Student: What is the target, and where does the binder sit?

Tutor: It is 5-carboxymethyl-2-hydroxymuconate Delta-isomerase from Rickettsiales, possibly just one domain of it. The binder, a nanobody, is modelled against a helical surface. Every structure and binding outcome here comes from computation, with nothing measured.

Student: The target sequence is: MPHAVIEYTTNVNYPTEFAKITQIVHNVMIQSKLFSVKDIKTRSHKIDDFLLGEKGRQGSFVHVTIYLLEGRTILQKQTLSETLLEALQAPLINVDQLTINIQEIVKDTYRKHVRS

The starting nanobody is: QVQLQESGGGLVQPGGSLRLSCAASGSILGILRMGWYRQDPGKGRELVALIYSRGRTNYAGSVKGRFTISRDNAKNTVYLEMSSLKPEDTAVYYCNALILTADLAVPHFWGQGTQVTVSS

Computed backbone of the complex, before any changes:
């Protein structure tokens, strides 16, 4: 753990390659100091079939979900989500809605193997 | 280069007030947040207050209701209004800014520190 997952709609002229957005999220995760850098897994998914409220297919959004193990404080999680939101506002200026969710994962059901 | 310039520290009696300022200068693409940390001798730096570019704030519990952080985006300057000061607020106060740079890094920048002393 952790995993950062980015979902983005295809109806936006992003000012840069979306790979750079993925890199910004990854760098925020590193800078948070909440995780071992080796464990941070960051990815983005292009979303072709979407609707946003009354705008329907003309609406655009980017949603970021951060999966992390339970045990961080409310302040640590708030700081992480606020930092992500602020880091992404300028690069995602053309997006109607940007949302960040922090999702805790139960430790007792999580499993990891690292190839040696 | 990015530099942070702190001012406003000093000696004050218990119950008194101080205003700290921190101005960021240099090659800045975007400031994600600015804030204040403080450090007692022999201890690590402790968060005091943060302010984000959109004005959302977070405070340490020990200062909530007594300290107010504010930001002037036109001047890239953050302020900490400290009131009802107590001897336990005595520390070196460090300005911190989290900045998005052109290489997409999100580095922290720190000031050199300003001493706040609360004593009778």
């Amino acid at each position: 753990m952790p995993h950062a997952v980015i979902e983005y709609t295809t109806n936006v002229n992003y000012p840069t390659e979306f790979a750079k957005i993925t890199q910004i999220v990854h760098n925020v995760m590193i800078q948070s100091k909440l995780f071992s850098v080796k464990d941070i897994k960051t990815r983005s998914h292009k979303i072709d079939d979407f609707l946003l409220g009354e705008k329907g297919r003309q609406g655009s959004f980017v949603h970021v979900t951060i999966y992390l193990l339970e045990g961080r404080t409310i302040l640590q999680k708030q700081t992480l989500s606020e930092t992500l939101l602020e880091a992404l506002q300028a690069p995602l200026i053309n997006v109607d809605q940007l949302t960040i969710n922090i999702q805790e994962i139960v430790k007792d059901t999580y499993r990891k193997h690292v190839r040696s | 280069q990015v530099q942070l310039q702190e001012s406003g520290g000093g000696l004050v009696q218990p119950g008194g007030s101080l205003r700290l300022s921190c101005a960021a200068s240099g090659s800045i693409l975007g400031i994600l947040r600015m804030g204040w940390y403080r450090q007692d001798p022999g201890k690590g730096r402790e968060l005091v207050a943060l302010i984000y570019s959109r004005g959302r704030t977070n405070y340490a519990g020990s200062v909530k209701g007594r300290f107010t952080i504010s930001r002037d985006n036109a001047k890239n300057t953050v302020y900490l209004e400290m009131s009802s000061l107590k001897p336990e607020d005595t520390a070196v106060y460090y300005c911190n800014a989290l900045i998005l740079t052109a290489d997409l890094a999100v580095p922290h920048f720190w000031g050199q520190g300003t001493q706040v002393t609360v004593s009778s």

How do they meet?

Tutor: Numbering each chain sequentially, without an antibody scheme, the binder's CDR1 and CDR2 loops face the target helix bearing L75, E82, T83 and E86. CDR3 reaches another, bearing K20, I24 and N27.

Student: In the first round, does R56T in CDR2 retain, exceed or fall short of the starting design's binding?

Tutor: It is predicted to exceed it. Binder R56 lies against target E82 and forms a salt bridge, whereas threonine makes no lasting contact. The contacts don't explain the gain, though an exposed salt bridge can be worth little. R56T is carried forward.

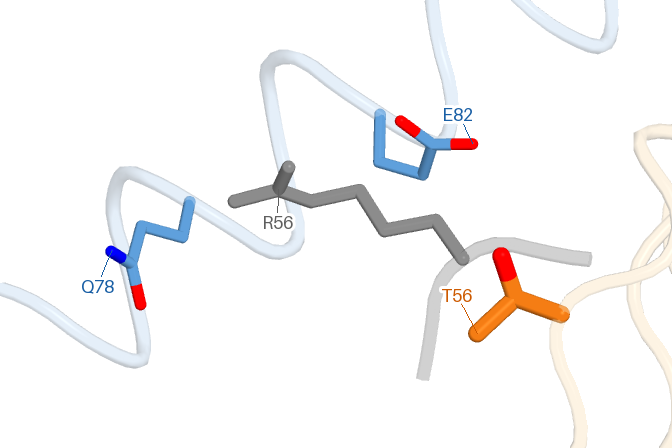
R56T near target Q78 and E82, with the old side chain gray, the new one orange and target residues blue. Only one of the repeated predictions is pictured each time, with dashes for its possible hydrogen bonds; only those that persist from model to model count as bonds in the text.

Student: Consider Y52F, also in CDR2. Does it raise, lower or preserve binding?

Tutor: It raises predicted binding. The ring keeps target E82 and E86 and adds T83. Binder L47, L50 and R54 now meet target L75, T79 and E86 respectively, although binder R33 loses a salt bridge to E86. Dropping the hydroxyl may let the loop settle closer. Y52F joins the running best.

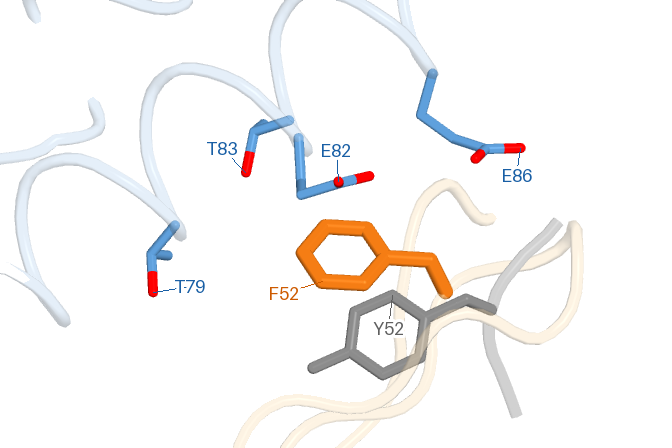
Y52F with target T79, E82, T83 and E86.

Student: Is R54Y, in the same loop, expected to enhance or reduce affinity?

Tutor: It is expected to reduce it sharply. The arginine rests on target E86 and Q89, and with tyrosine no reliable complex emerges. A rigid, neutral ring may be a poor substitute for a flexible cation beside glutamate.

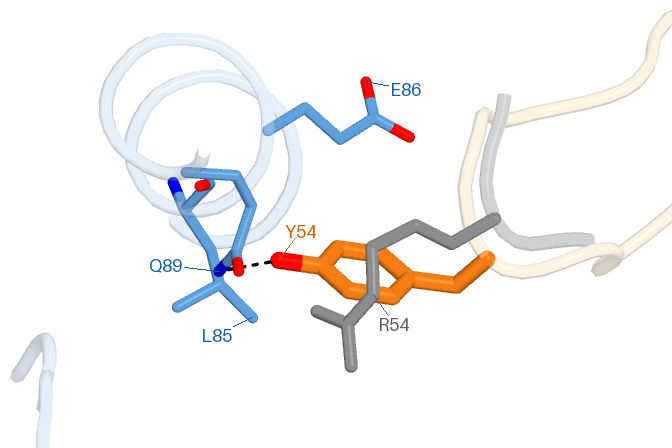
R54Y with target L85, E86 and Q89.

Student: Should N58G, at the end of CDR2, go into affinity maturation?

Tutor: It's optional, as predicted binding hardly moves. Asparagine only grazes target L75, Q78, T79 and E82, and glycine just brushes L75. Binder H108 also loses contact with target Q31. The asparagine seems to contribute little, but the running best keeps it.

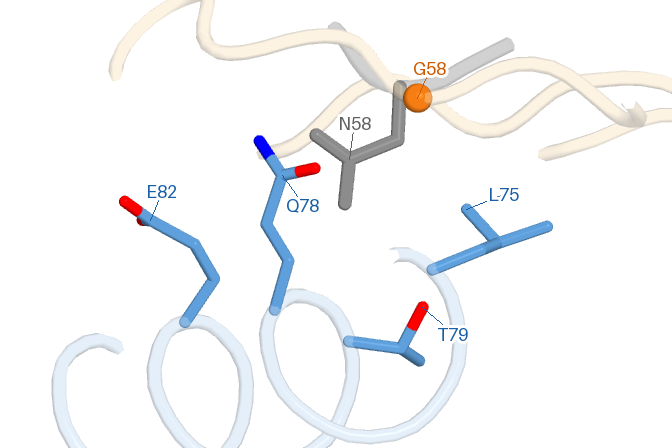
N58G with target L75, Q78, T79 and E82.

Student: Does L50E, at the start of CDR2, push affinity up or down?

Tutor: Down, in the model. Leucine sits against target T79, while glutamate finds no stable partner. Binder R33 and F52 also lose target T83, and binder L47 loses target L75. A charge probably disrupts this largely nonpolar packing.

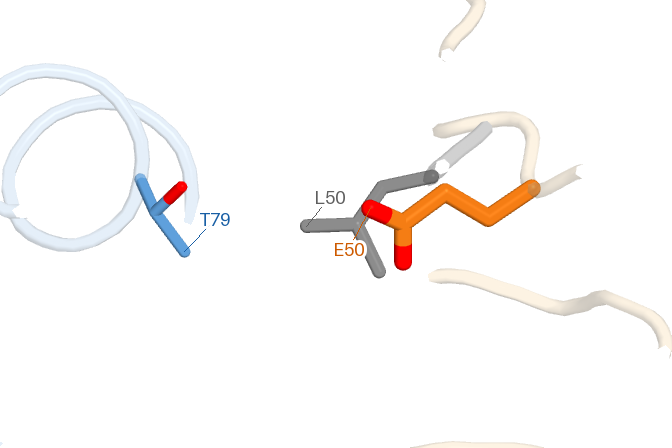
L50E with target T79.

Student: How does V106Q in CDR3 compare with the running best?

Tutor: Its predicted binding falls far short. Glutamine keeps valine's contacts with target N27, V28 and Q31 and adds a hydrogen bond to the I24 backbone. But binder L98 and H108 lose target Q31, and binder L100 loses I24. The longer, polar side chain may displace its neighbours.

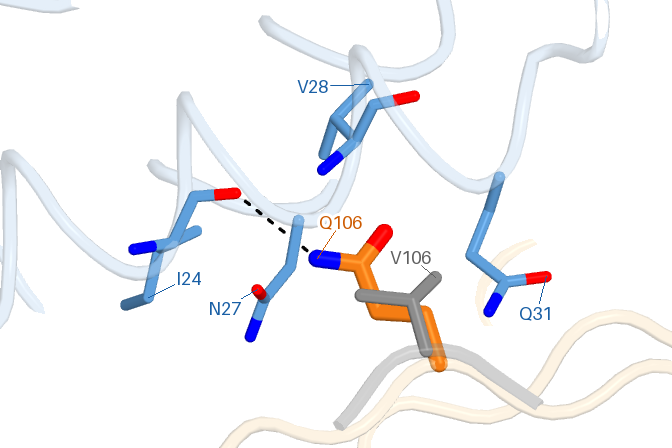
V106Q with target I24, N27, V28 and Q31.

Student: Consider L98Y in CDR3. What happens to binding?

Tutor: The prediction is much lower. Leucine nestles against target Q31, whereas the tyrosine variant has no dependable docking position. Its ring may be too large, though there are no trustworthy contacts to check.

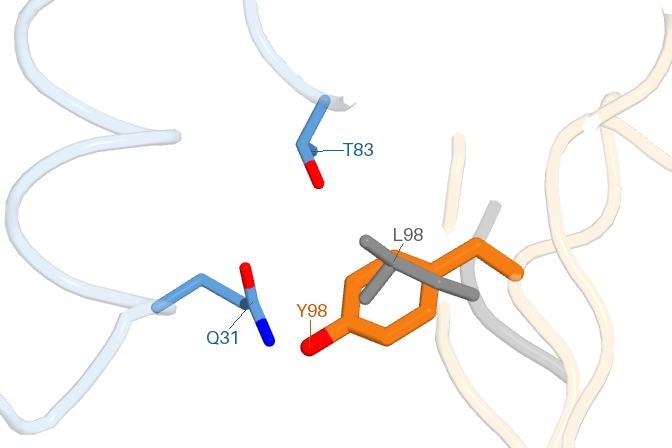
L98Y laid onto the earlier design's pose, with target Q31 and T83.

Student: Is R54S expected to be enhancing or reducing?

Tutor: Reducing, in the prediction. Serine only skims target E86 and gives up arginine's contact with Q89. Binder N58 gains a hydrogen bond to target E82, but binder T56 loses the contact it has with E82 in the running best. Serine seems too short to cover arginine's patch.

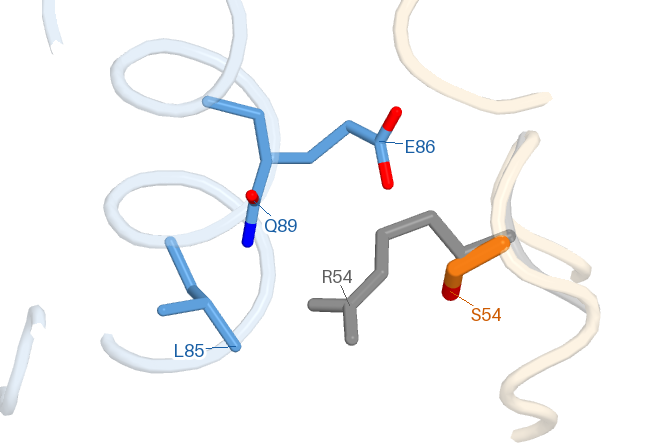
R54S with target L85, E86 and Q89.

Student: Should L98W be adopted?

Tutor: No, it seems to undermine predicted binding severely. Replacing the leucine against target Q31 with tryptophan leaves no convincing complex. As with tyrosine, bulk is a plausible cause.

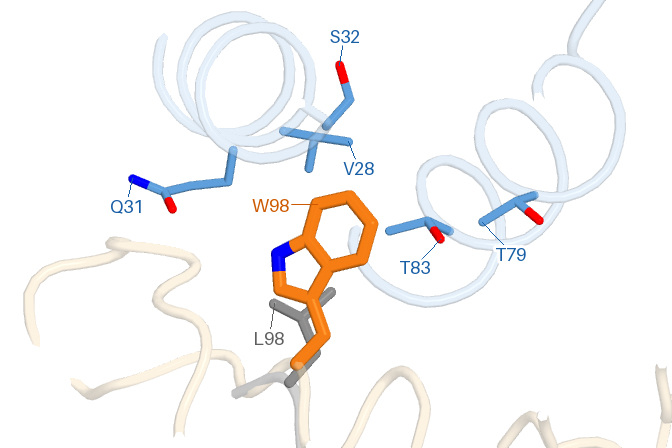
L98W with target V28, Q31, S32, T79 and T83.

Student: Which way does F52N push affinity?

Tutor: Down, as computed. Asparagine touches and hydrogen-bonds to target E86, but gives up the ring's contacts with E82 and T83. The contacts that binder L47, L50 and R54 gained with Y52F disappear too. One hydrogen bond apparently cannot replace a broad nonpolar face.

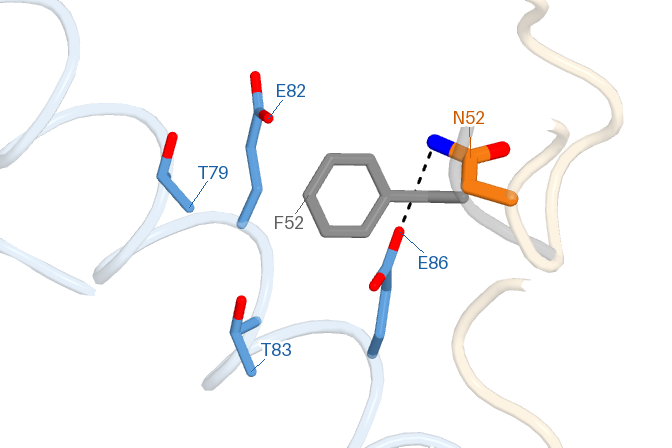
F52N with target T79, E82, T83 and E86.

Student: Does L98K retain, exceed or fall short of the running best's binding?

Tutor: It is predicted to fall far short. Again, without the leucine against target Q31, the binder cannot be placed with confidence. Lysine is slender but long and charged, so this spot probably needs something both compact and nonpolar.

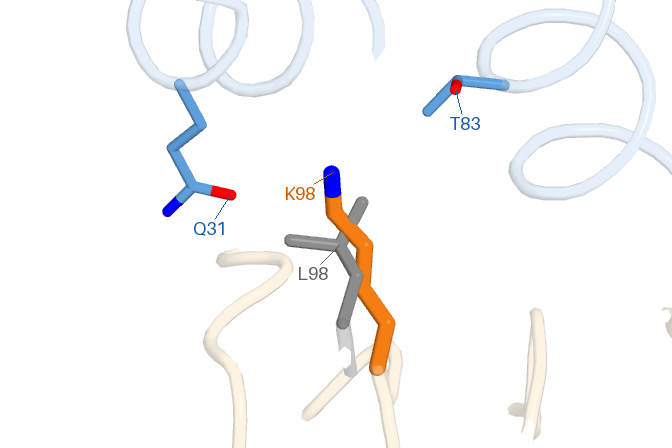
L98K with target Q31 and T83.

Student: Consider R54L. Does it raise, lower or preserve binding?

Tutor: It greatly lowers predicted binding. Leucine replaces the arginine lying on target E86 and Q89, and no credible bound arrangement results. Losing the charge may matter, but that doesn't explain why serine fares less badly.

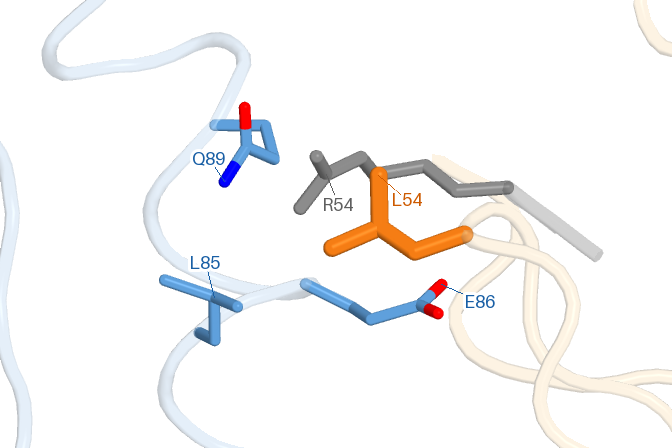
R54L with target L85, E86 and Q89.

Student: What is N58L expected to do to affinity?

Tutor: It is expected to enhance it greatly. Where asparagine merely grazes the helix, leucine packs against target Q78 and T79, and binder T56 gains a hydrogen bond to target E82. Glutamine and threonine are polar but offer carbon surfaces, which leucine probably covers better than asparagine or glycine. N58L enters the running best.

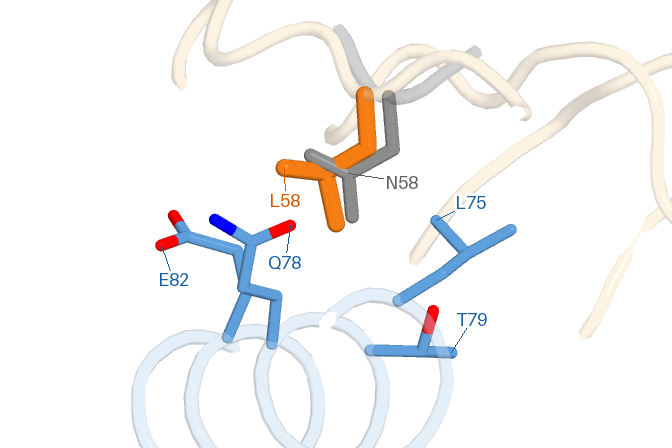
N58L with target L75, Q78, T79 and E82.

Student: Should F52R go in?

Tutor: No, the model shows binding badly weakened. Arginine forms a salt bridge with target E86, and binder L100 picks up target P91, but the ring's contacts with E82 and T83 vanish. Binder L47 and L50 lose target L75 and T79, and binder R54 loses a backbone hydrogen bond to E86. Even beside glutamates, packing seems to outweigh charge here.

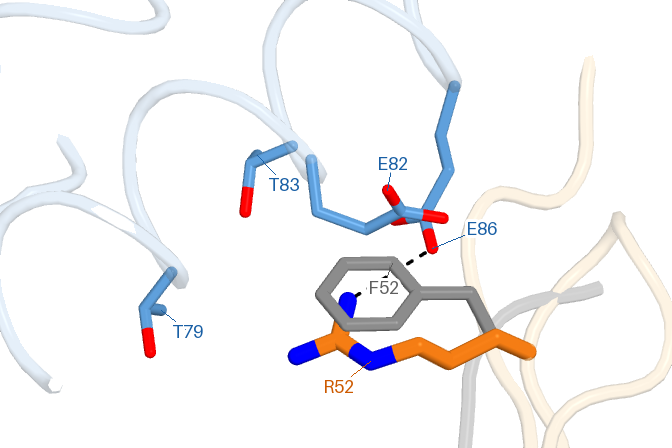
F52R with target T79, E82, T83 and E86.

Student: With L58 now in place, does R54L push affinity up or down?

Tutor: Neither direction, the prediction suggests. Leucine keeps arginine's contacts with target E86 and Q89, preserves the backbone hydrogen bond and adds L85. Perhaps binder L58 anchors the loop well enough to make arginine dispensable, so a mutation's effect can depend on its background. The running best keeps R54.

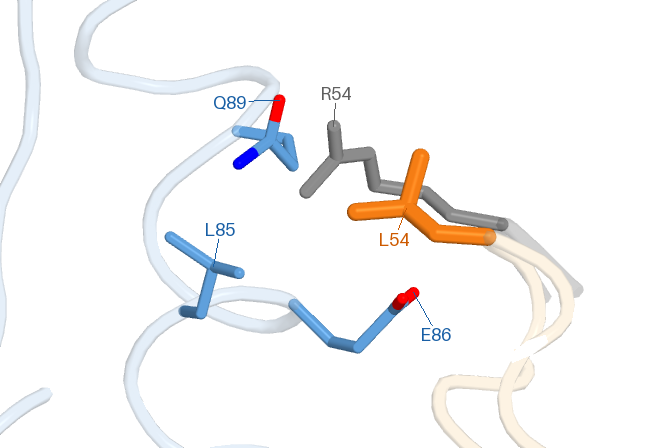
R54L in the L58 background, with target L85, E86 and Q89.

Student: How does L50W measure up against the running best?

Tutor: It falls far short in predicted binding. Despite its size, tryptophan makes only glancing contact with target T79, where leucine sits snugly. Binder S53 gains a hydrogen bond to target E86, but binder T56 loses its bond to E82. Together with L50E, this suggests that both size and polarity matter here.

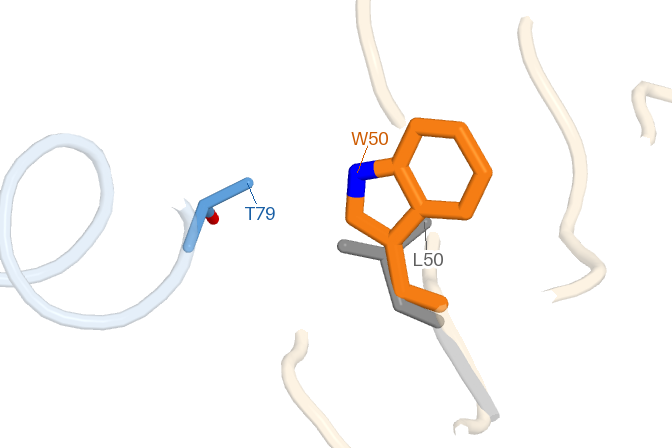
L50W with target T79.

Student: Which design is best overall?

Tutor: The one carrying R56T, Y52F and N58L. It has a confidently modelled interface and far better predicted binding than the start. Its sequence is: QVQLQESGGGLVQPGGSLRLSCAASGSILGILRMGWYRQDPGKGRELVALIFSRGTTLYAGSVKGRFTISRDNAKNTVYLEMSSLKPEDTAVYYCNALILTADLAVPHFWGQGTQVTVSS

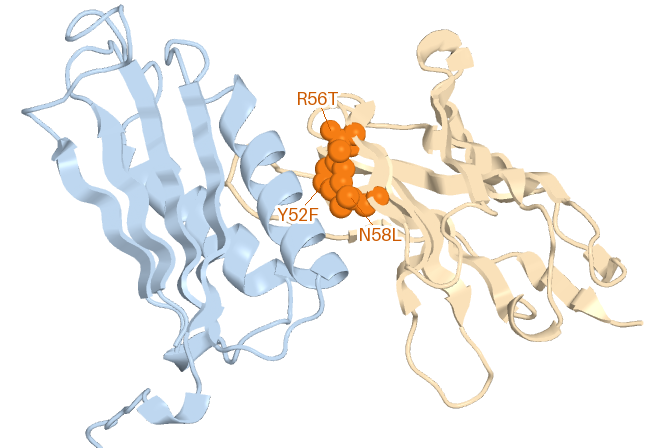
The whole final complex, with the target pale blue, the binder pale orange and side chains that differ from the start as orange spheres.

Student: So what does this target want from a binder?

Tutor: The predictions favor close, nonpolar packing along the target helix from L75 to E86. That means phenylalanine at binder position 52 over E82, T83 and E86, leucine at 50 on T79, and leucine at 58 on Q78 and T79, with framework L47 meeting L75. Threonine is preferred to arginine at 56 and ends up hydrogen-bonded to E82. Arginine is the safest choice at 54, though leucine matches it once L58 is present.

On the other helix, they favor compact, nonpolar L98 and V106 around target Q31. Binder L100 and L104 cover target I24, binder H108 hydrogen-bonds to Q31, and in CDR1 L32 and R33 meet target A87 and T83, but none of these is tested by mutation.

The predictions argue against large rings or charges at binder positions 50 and 98, glutamine at 106, and trading the ring at 52 for a hydrogen bond or salt bridge. At this site, a new polar bond does not appear to repay the loss of the packing around it.